An antibody Fv against a cyanobacterial LuxR family regulator

The starting design was an antibody Fv that sat against a helix and the adjoining loop and strand of its target, a LuxR family transcriptional regulator from Cyanophyceae. Nothing was tested at the bench; all structures and effects on binding were model predictions.

Target sequence: MPFQASGTDNSSFKHQPIAPTSNSSCILSAEHQHELQSILMAEEGILGMVVLTETREVVDIDLGAQRIFNQIKTVSAQSERIPEEVWCVAQALIESRAIFPEHNWQIEFKFAASTALALRVQARWLVAPGDHPYVVLLFLEVKQSLRERALCEARKCNLTARELEVWLLFQANHTYRQIADKLYITLNTVKKHMKNIHAKRRSVLDFEEEWA

Starting design: VH: DVQLQESGPSLVKPSQTLSLTCSVTGDSIYLRILSWIRKFPGNRLEYMGYVFFGGLTYYNPSLKSRISITRDTSKNQYYLDLNSVTTEDTATYYCANAAGQYWGQGTLVTVSA VL: DIVLTQSPATLSVTPGNSVSLSCRASQSVKRYLHWYQQKSHESPRLLIKYATTPVSGIPSRFRGRGRGTRFRLSINSVETEDFGMYFCQQNKRSPLTFGGGTKLEIK

Computed backbone of the complex, before any changes:
Amino acid sequence: MPFQASGTDNSSFKHQPIAPTSNSSCILSAEHQHELQSILMAEEGILGMVVLTETREVVDIDLGAQRIFNQIKTVSAQSERIPEEVWCVAQALIESRAIFPEHNWQIEFKFAASTALALRVQARWLVAPGDHPYVVLLFLEVKQSLRERALCEARKCNLTARELEVWLLFQANHTYRQIADKLYITLNTVKKHMKNIHAKRRSVLDFEEEWA
Amino acid sequence: DVQLQESGPSLVKPSQTLSLTCSVTGDSIYLRILSWIRKFPGNRLEYMGYVFFGGLTYYNPSLKSRISITRDTSKNQYYLDLNSVTTEDTATYYCANAAGQYWGQGTLVTVSA
Amino acid sequence: DIVLTQSPATLSVTPGNSVSLSCRASQSVKRYLHWYQQKSHESPRLLIKYATTPVSGIPSRFRGRGRGTRFRLSINSVETEDFGMYFCQQNKRSPLTFGGGTKLEIK
């Protein structure tokens, strides 16, 4: 399998379906396929996709979703293709129609597939004229804010409190002069902090590469 | 099996707040939608309101100034509060999932001086 | 609000005979009309969803028909367990509403 592109661009995601084995009569129409492609092209950072009936039957599934499901399941003998945790998200979408059936609901939920894998699950309807709707579940990478990434890096590298303040402003696209002005320190002090930060970051990266 | 069970007082005085609990077993309520429904003497049924996952609520306009529906996902329970009750609020109160597939057994609440 | 008018209010029938219950909406509810049964001292039971679709486990003698403003619930060969109240319910427009009910009783 080729690696997916490193970006979060939807154009880098390739749908690699595995043929459904449980119900060959649940084949997507051309109209559903066109709508599905529109959904997939509009979203960024898709790690996996599954299309379901309202009765928990798999209509289409890609390799990314299958890998995610394998991480959720710890027992290989489970007979359902869809983990219960995933099905519960689809059920929430289905239940919402009991109140507002003509509203095109879309829900999104943060989901821990395992202790090591967190992602976003987005449930929405796949609708075509004159056809029964299907449920689409998209498994999306978690978007970290610049602040969250900077805080994570600071902890990983054991930055001092002052180094953290400098790092947060730098990650928010402030120049060294702007950082100096906001923190009431000299430009040379900012440069010194940035030098220390980069040295600490390099030390962590060198360790990870050596032991990877 | 999913089971719902209403609980609370069977008698409430006029002008007081009617407070009921719906306890759910066999499923987590985290991603569920619940309705409160009541049946008056004479067999008239009325949807009171709904609570969605995330706590978003929708109330029957006839009750909107008096009703509050909440949930506690850690206890797997839903709550109904109806303020300023009158004898016309005497009814059997039900909790049910949004699709109407699972209903509690109902609890009769009488509003009387 | 969408008003659902059920007729007749009471329907007396001998077991083994067939009946048809009527529900009329004050405006179109398309197919967003559902049927419930409620026996004495029990909670309501969903029978038919979306006008025509029986819920899993519902006996085949129950059949829903209709679209728009006129709906019917048919019970072929009524059994003694079928006596009780029958309600239609719409979810086309908020607030969700029930009909006034039809009482099915033994003749």
């Amino acid at each position: 399998m080729p690696f997916q592109a490193s970006g979060t661009d939807n154009s880098s995601f390739k749908h690699q379906p595995i043929a459904p084995t449980s119900n060959s009569s649940c084949i997507l129409s051309a109209e559903h396929q066109h709508e599905l492609q529109s959904i997939l092209m509009a979203e960024e950072g898709i790690l996996g996709m599954v299309v379901l009936t309202e009765t928990r039957e798999v209509v289409d599934i890609d390799l990314g979703a299958q890998r995610i499901f394998n991480q959720i399941k710890t027992v290989s003998a489970q007979s359902e293709r869809i983990p219960e945790e995933v099905w519960c998200v689809a059920q929430a979408l289905i239940e919402s129609r009991a109140i507002f059936p003509e509203h095109n609901w879309q829900i999104e939920f943060k989901f821990a597939a395992s202790t090591a894998l967190a992602l976003r699950v987005q449930a929405r309807w796949l609708v075509a004229p004159g056809d029964h709707p299907y449920v689409v579940l998209l498994f999306l990478e978690v978007k970290q804010s610049l602040r969250e990434r900077a805080l994570c890096e600071a902890r990983k590298c054991n930055l001092t409190a002052r180094e953290l303040e400098v790092w947060l402003l730098f990650q928010a696209n402030h120049t060294y002069r702007q950082i100096a002005d906001k923190l009431y320190i000299t430009l040379n002090t900012v440069k010194k902090h940035m030098k220390n930060i980069h040295a600490k970051r390099r030390s962590v990266l060198d360790f990870e590469e050596e032991w990877a | 099996d999913v089971q719902l069970q209403e609980s609370g007082p069977s008698l409430v005085k006029p002008s007081q707040t009617l407070s009921l609990t719906c306890s759910v077993t066999g499923d987590s309520i985290y991603l569920r939608i619940l309705s409160w429904i009541r049946k008056f003497p004479g067999n008239r049924l009325e949807y009171m309101g709904y609570v969605f996952f995330g706590g978003l609520t929708y109330y029957n306009p006839s009750l909107k100034s008096r009703i509050s529906i909440t949930r506690d996902t850690s206890k797997n329970q839903y709550y109904l509060d109806l303020n300023s009750v009158t004898t016309e609020d005497t009814a059997t109160y039900y909790c049910a999932n949004a699709a109407g597939q699972y209903w509690g057994q109902g609890t009769l609440v009488t509003v009387s001086a | 609000d969408i008003v659902l008018t059920q007729s007749p209010a009471t329907l007396s029938v001998t077991p083994g005979n067939s009946v048809s219950l009527s529900c009329r909406a004050s405006q179109s509810v398309k197919r967003y009309l559902h049927w419930y049964q409620q026996k004495s001292h029990e909670s309501p039971r969903l029978l038919i969803k979306y006008a025509t679709t029986p819920v899993s486990g519902i006996p085949s003698r129950f059949r829903g028909r209709g679209r728009g403003t006129r709906f019917r619930l048919s019970i072929n060969s009524v059994e003694t367990e079928d006596f009780g109240m029958y309600f239609c319910q719409q979810n086309k427009r908020s607030p969700l509403t029930f009909g006034g009910g039809t009482k099915l009783e033994i003749k």

Binder residues are marked HC (heavy chain) or LC (light chain), and unmarked residues belong to the target. Numbering is sequential along each chain.

In CDR-H1, HC Leu31 lay against Cys88, Val89 and Phe109, HC Arg32 hydrogen-bonded to Gln91, and the backbone of HC Ile33 hydrogen-bonded to Glu95. Aromatic residues of CDR-H2 covered Ala92, Ser96, Ile99, Phe100, Trp105 and Ile107. The light chain met Ala98, Pro101 and Glu102.

(1) The first round put glycine in place of HC Leu31, and predicted affinity fell sharply from the starting baseline. Leucine had covered the nonpolar patch of Cys88, Val89 and Phe109. The variant could not be placed reliably, so lost packing and a floppier loop were only likely explanations.

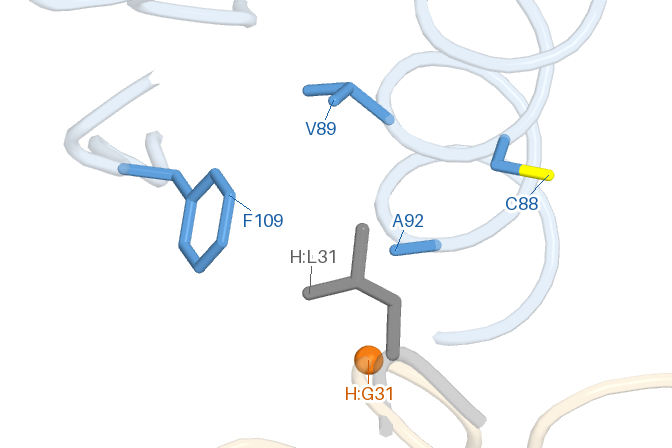
Glycine in place of HC Leu31, overlaid on the earlier pose near Cys88, Val89 and Phe109, with the old side chain gray, the new residue orange and the target blue. In every panel, a dashed line is a polar contact in that particular model; a bond that most other predictions lack is treated as absent in the text.

(2) With glutamine in place of LC Tyr32, the design was inferior by the score. The ring had rested on Pro101 and Glu102, whereas glutamine only grazed Pro101. LC Lys30 also lost its salt bridge to Glu102, and LC Asn91 its contact with Pro101, suggesting that the ring helped seat its neighbors.

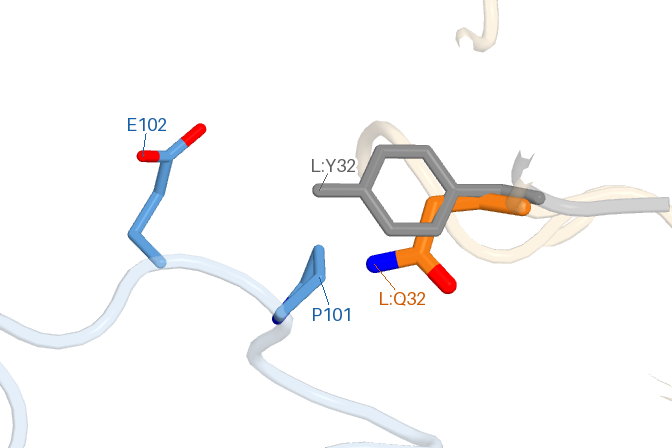
Glutamine in place of LC Tyr32, beside Pro101 and Glu102.

(3) Valine in place of LC Leu96 lowered predicted affinity. This CDR-L3 leucine had just reached Ala98 and Ile99, and the shorter valine made no lasting contact. Even that marginal nonpolar contact seemed to matter.

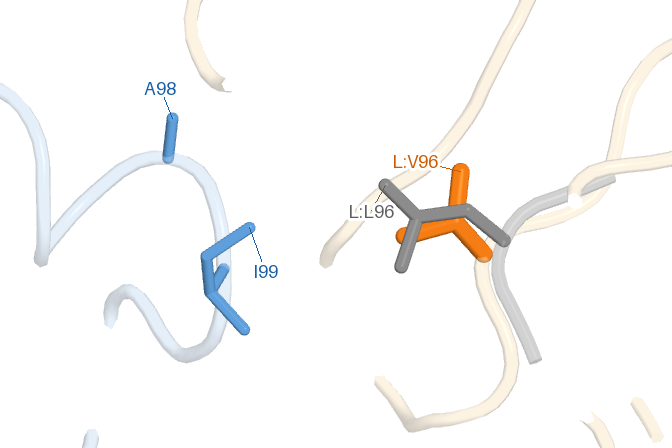
Valine in place of LC Leu96, near Ala98 and Ile99.

(4) Leucine in place of HC Tyr58 left predicted affinity about level, and the baseline was kept. Leucine still met Phe100, although the pose shifted and HC Arg32 no longer lay against Gln91. An aliphatic side chain could apparently stand in for the ring.

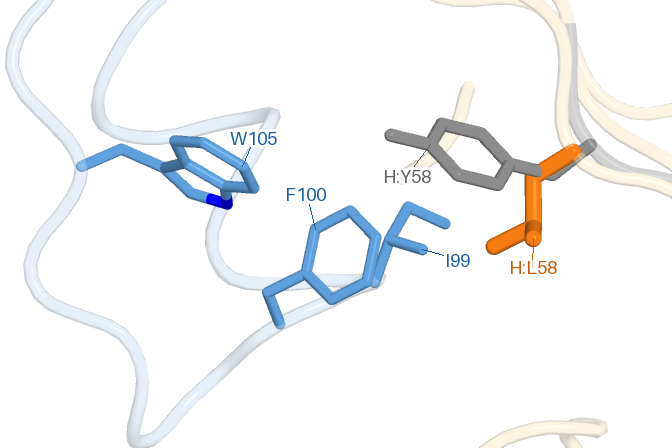
Leucine in place of HC Tyr58, with Ile99, Phe100 and Trp105.

(5) Valine in place of HC Ala98, together with tyrosine in place of LC Asn91, was comparable to the baseline by the score and was not adopted. Valine touched Glu95 and Ala98 instead of Ile99. Tyrosine stayed against Ala98 and Pro101 but lacked asparagine's hydrogen bond to the Ala98 backbone. New hydrogen bonds joined HC Asn97 to Glu95 and LC Tyr32 to Glu102, while HC Phe52 left Trp105 and LC Lys92 lost its packing and salt bridge with Glu102. Gains and losses may have cancelled.

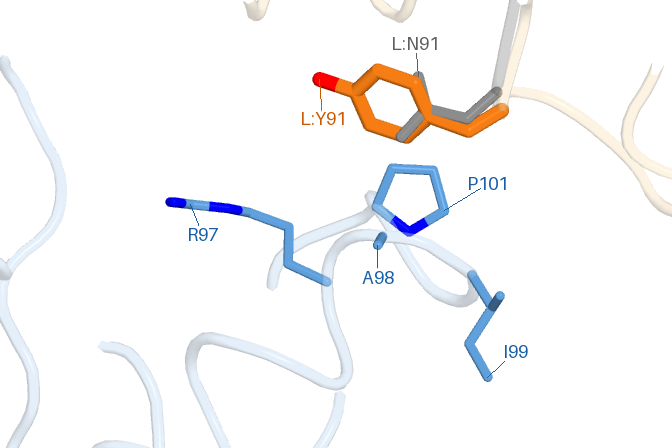
Tyrosine in place of LC Asn91, with Arg97, Ala98, Ile99 and Pro101.

(6) With threonine in place of HC Ala99, predicted affinity rose, and this design became the baseline. Alanine had only brushed Ala98 of the target, whereas threonine settled against Glu95. The somewhat larger side chain probably filled spare room between CDR-H3 and the helix.

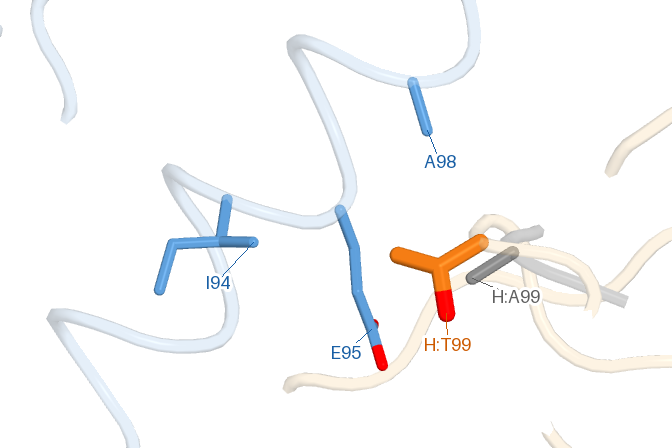
Threonine in place of HC Ala99, near Ile94, Glu95 and Ala98.

(7) Glycine in place of HC Leu31, now on the new baseline, was far inferior by the score. The side chain covering Cys88, Val89 and Phe109 was gone, and again no dependable pose emerged. HC Thr99 evidently could not compensate.

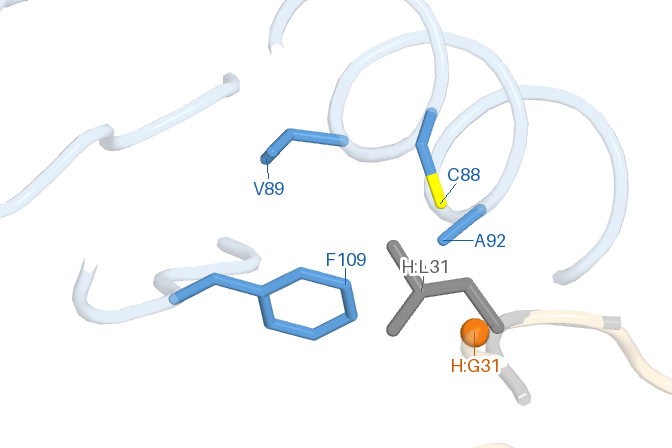
Glycine in place of HC Leu31, with Cys88, Val89, Ala92 and Phe109.

(8) Methionine in place of HC Arg32 caused a large fall in predicted affinity. Arginine had hydrogen-bonded to Gln91 and the Cys88 backbone and formed a salt bridge with Glu95. Methionine, long but uncharged and unable to donate such bonds, merely skimmed Glu95. HC Tyr58 also left Phe100. A new hydrogen bond from HC Asn97 to Glu95 and contact between HC Thr99 and Ile94 did not make up the deficit.

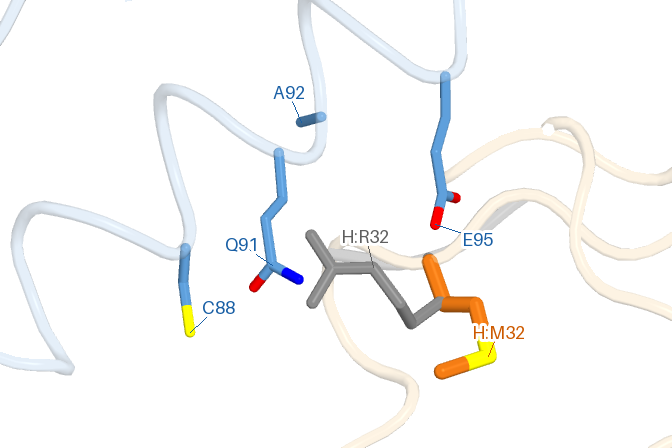
Methionine in place of HC Arg32, with Cys88, Gln91, Ala92 and Glu95.

(9) Phenylalanine in place of HC Tyr58 made no appreciable difference by the score, and tyrosine was retained. The ring stayed on Phe100 and also reached Phe3. As in round 4, the hydroxyl appeared dispensable.

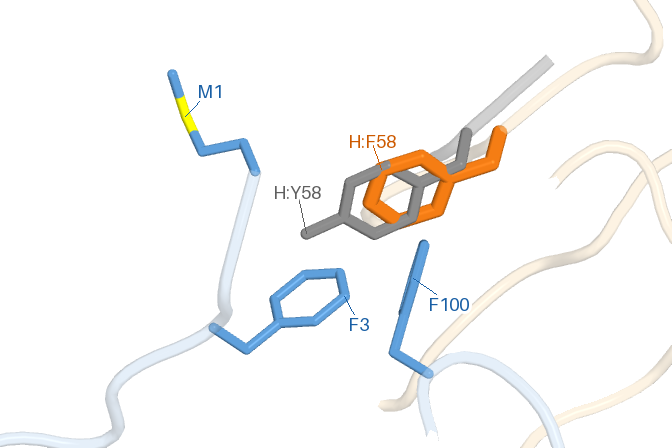
Phenylalanine in place of HC Tyr58, with Met1, Phe3 and Phe100.

(10) This round put isoleucine in place of both HC Tyr50 and LC Lys92, and predicted affinity fell. The new residues still touched Ile99 and Glu102, respectively, but lysine's salt bridge to Glu102 disappeared, as did the hydrogen bond from HC Arg32 to the Cys88 backbone. The lost charge pair was a plausible cause, though neither mutation was tested alone.

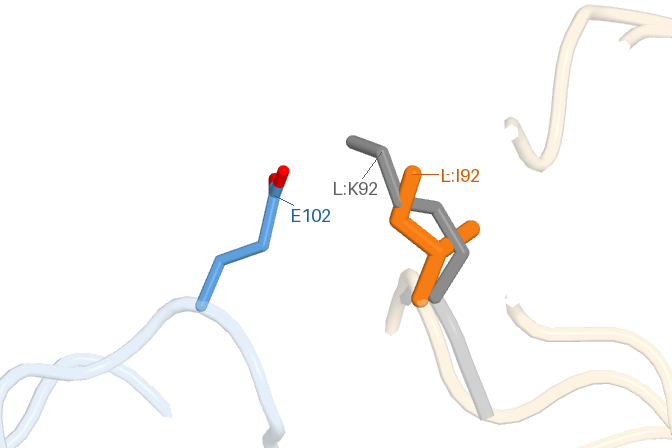
Isoleucine in place of LC Lys92 beside Glu102, with the old binder overlaid on the new pose.

(11) Aspartate in place of HC Gly54 was superior by the score and was carried forward. Neither residue made steady contact with the target, and the one gain was elsewhere, between HC Thr99 and Ile94. The contacts did not clearly explain the result.

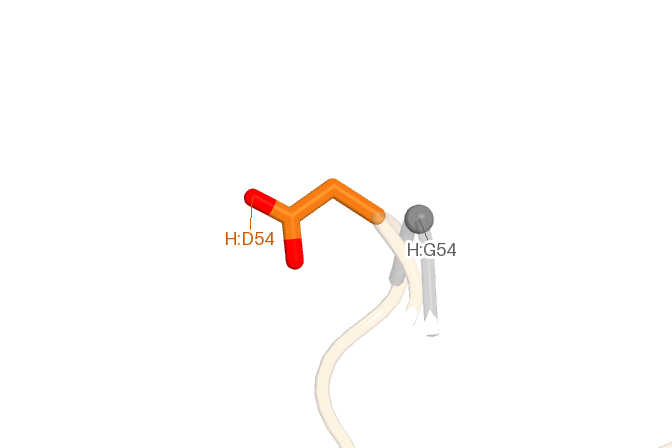
Aspartate in place of HC Gly54, with the old binder overlaid on the new pose and no target residue near enough to draw.

(12) When methionine in place of HC Arg32 was combined with glutamine in place of LC Arg93, predicted affinity fell. The polar links to Cys88, Gln91 and Glu95 were lost again. LC Arg93 had only grazed Ala212, and glutamine held no contact, so the heavy-chain mutation was the likelier cause.

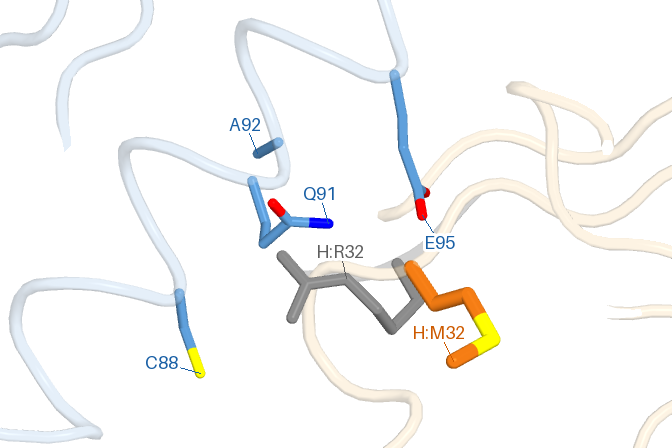
Methionine in place of HC Arg32, near Cys88, Gln91, Ala92 and Glu95.

(13) Methionine in place of HC Arg32, paired with arginine in place of LC Pro54, was inferior to the baseline by the score. LC position 54 engaged the target neither before nor after, and methionine scarcely reached Glu95. A positive charge added in CDR-L2 apparently could not replace the one removed from the interface.

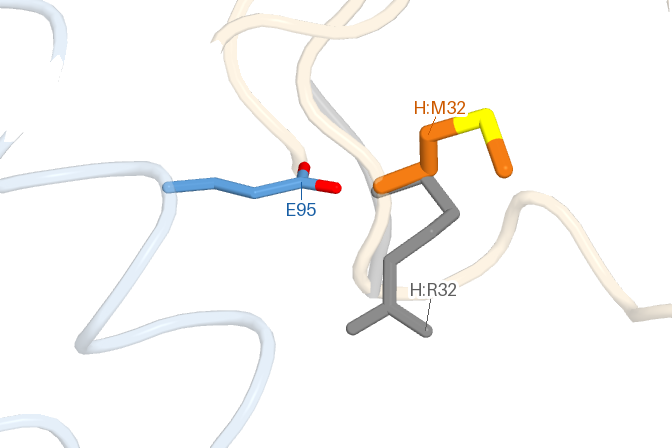
Methionine in place of HC Arg32 near Glu95, with the old binder overlaid on the new pose.

(14) Methionine in place of HC Arg32, on its own, lowered predicted affinity, though less steeply than in round 8. The hydrogen bonds and salt bridge again gave way to a faint contact with Glu95. This mutation was thus sufficient for a fall without its partners from rounds 12 and 13.

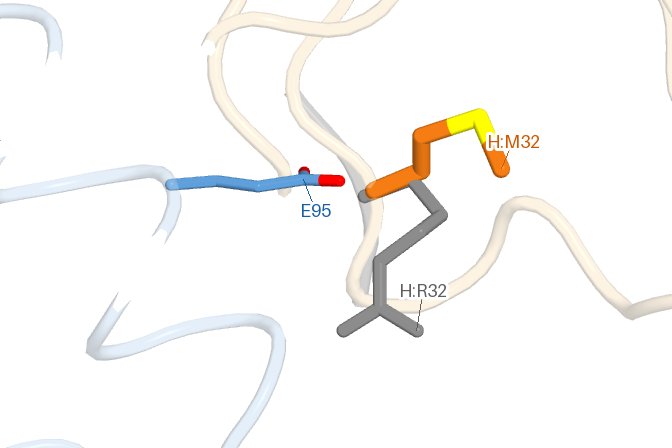
Methionine in place of HC Arg32 beside Glu95, with the old binder superimposed on the new pose.

(15) Valine in place of HC Ile33, with isoleucine in place of LC Val29, raised predicted affinity, and both entered the baseline. Valine kept the backbone hydrogen bond and packing with Glu95 but no longer touched Ser96; LC position 29 had no steady contact in either form. HC Phe53 gained Trp105 and LC Tyr50 hydrogen-bonded to Arg97, while HC Arg32 lost its hydrogen bonds to Cys88 and Gln91 and HC Thr99 left Ile94. The loops may have settled more favorably, but neither mutation could be credited separately.

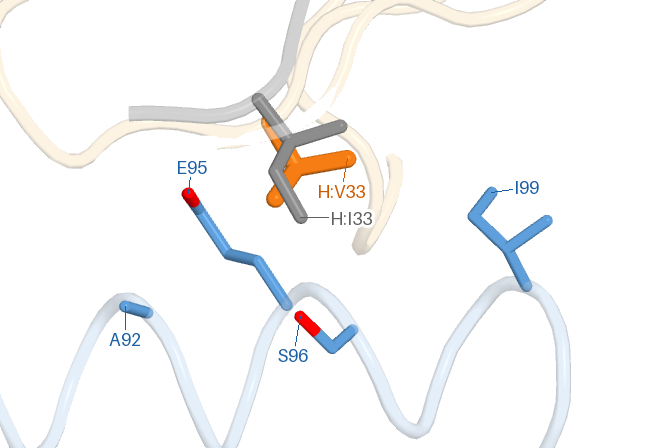
Valine in place of HC Ile33, with Ala92, Glu95, Ser96 and Ile99.

(16) With isoleucine in place of LC Asn91, predicted affinity fell steeply. Isoleucine lay against Ala98 but could not reproduce the amide's hydrogen bond to its backbone. HC Phe53 lost Trp105, HC Tyr58 lost Phe100, and LC Tyr50 lost its bond to Arg97. New contacts of HC Tyr50 with Phe100, HC Thr99 with Ala98 and LC Lys30 with Glu102 did not compensate. Because the same backbone bond was lost without net cost in round 5, isoleucine's branched shape may also have contributed.

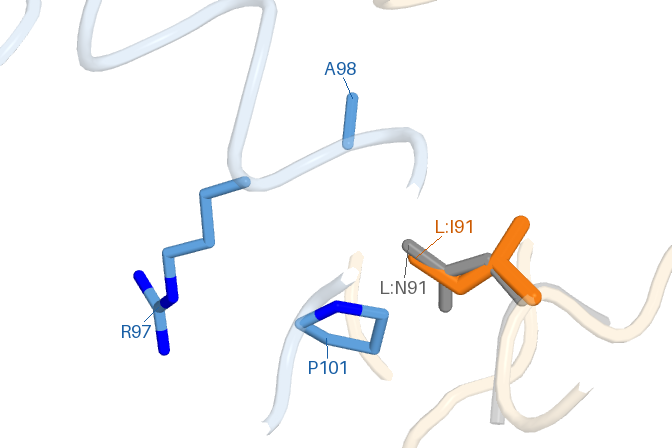
Isoleucine in place of LC Asn91, with Arg97, Ala98 and Pro101.

The best design overall was that of round 15, which was far superior to the start by the score and had a confidently predicted interface. It carried valine in place of HC Ile33, aspartate in place of HC Gly54, threonine in place of HC Ala99 and isoleucine in place of LC Val29.

Final design: VH: DVQLQESGPSLVKPSQTLSLTCSVTGDSIYLRVLSWIRKFPGNRLEYMGYVFFDGLTYYNPSLKSRISITRDTSKNQYYLDLNSVTTEDTATYYCANATGQYWGQGTLVTVSA VL: DIVLTQSPATLSVTPGNSVSLSCRASQSIKRYLHWYQQKSHESPRLLIKYATTPVSGIPSRFRGRGRGTRFRLSINSVETEDFGMYFCQQNKRSPLTFGGGTKLEIK

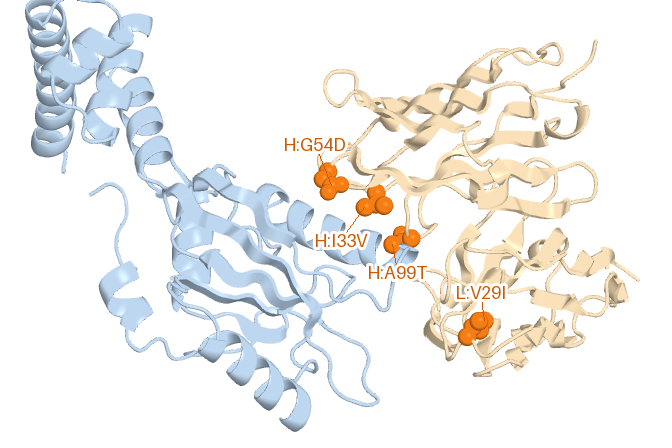
The final complex, with the target pale blue, the binder pale orange and side chains that differ from the start as orange spheres.

Along the target's helix, the predictions favored a nonpolar side chain at HC 31 over Cys88, Val89 and neighboring Phe109, and arginine at HC 32. That arginine's salt bridge to Glu95 outlasted its hydrogen bonds to Cys88 and Gln91, which suggested that charge mattered most. Glu95 was also held by the HC 33 backbone and by CDR-H3, where threonine was preferred to alanine at HC 99. Aromatic residues at HC 50, 52 and 53 covered the hydrophobic surface from Ile99 to Phe109, although none was varied alone, and HC 58 accepted tyrosine, phenylalanine or leucine against Phe100.

On the light chain, the favored design had tyrosine at LC 32 over Pro101, lysines at LC 30 and 92 paired with Glu102, asparagine at LC 91 bonded to the Ala98 backbone, and leucine at LC 96 reaching Ile99. The predictions argued against shrinking LC 96, replacing the LC 32 ring with glutamine, or placing isoleucine at HC 50 and LC 92 together, and most strongly against glycine at HC 31, methionine at HC 32 and isoleucine at LC 91.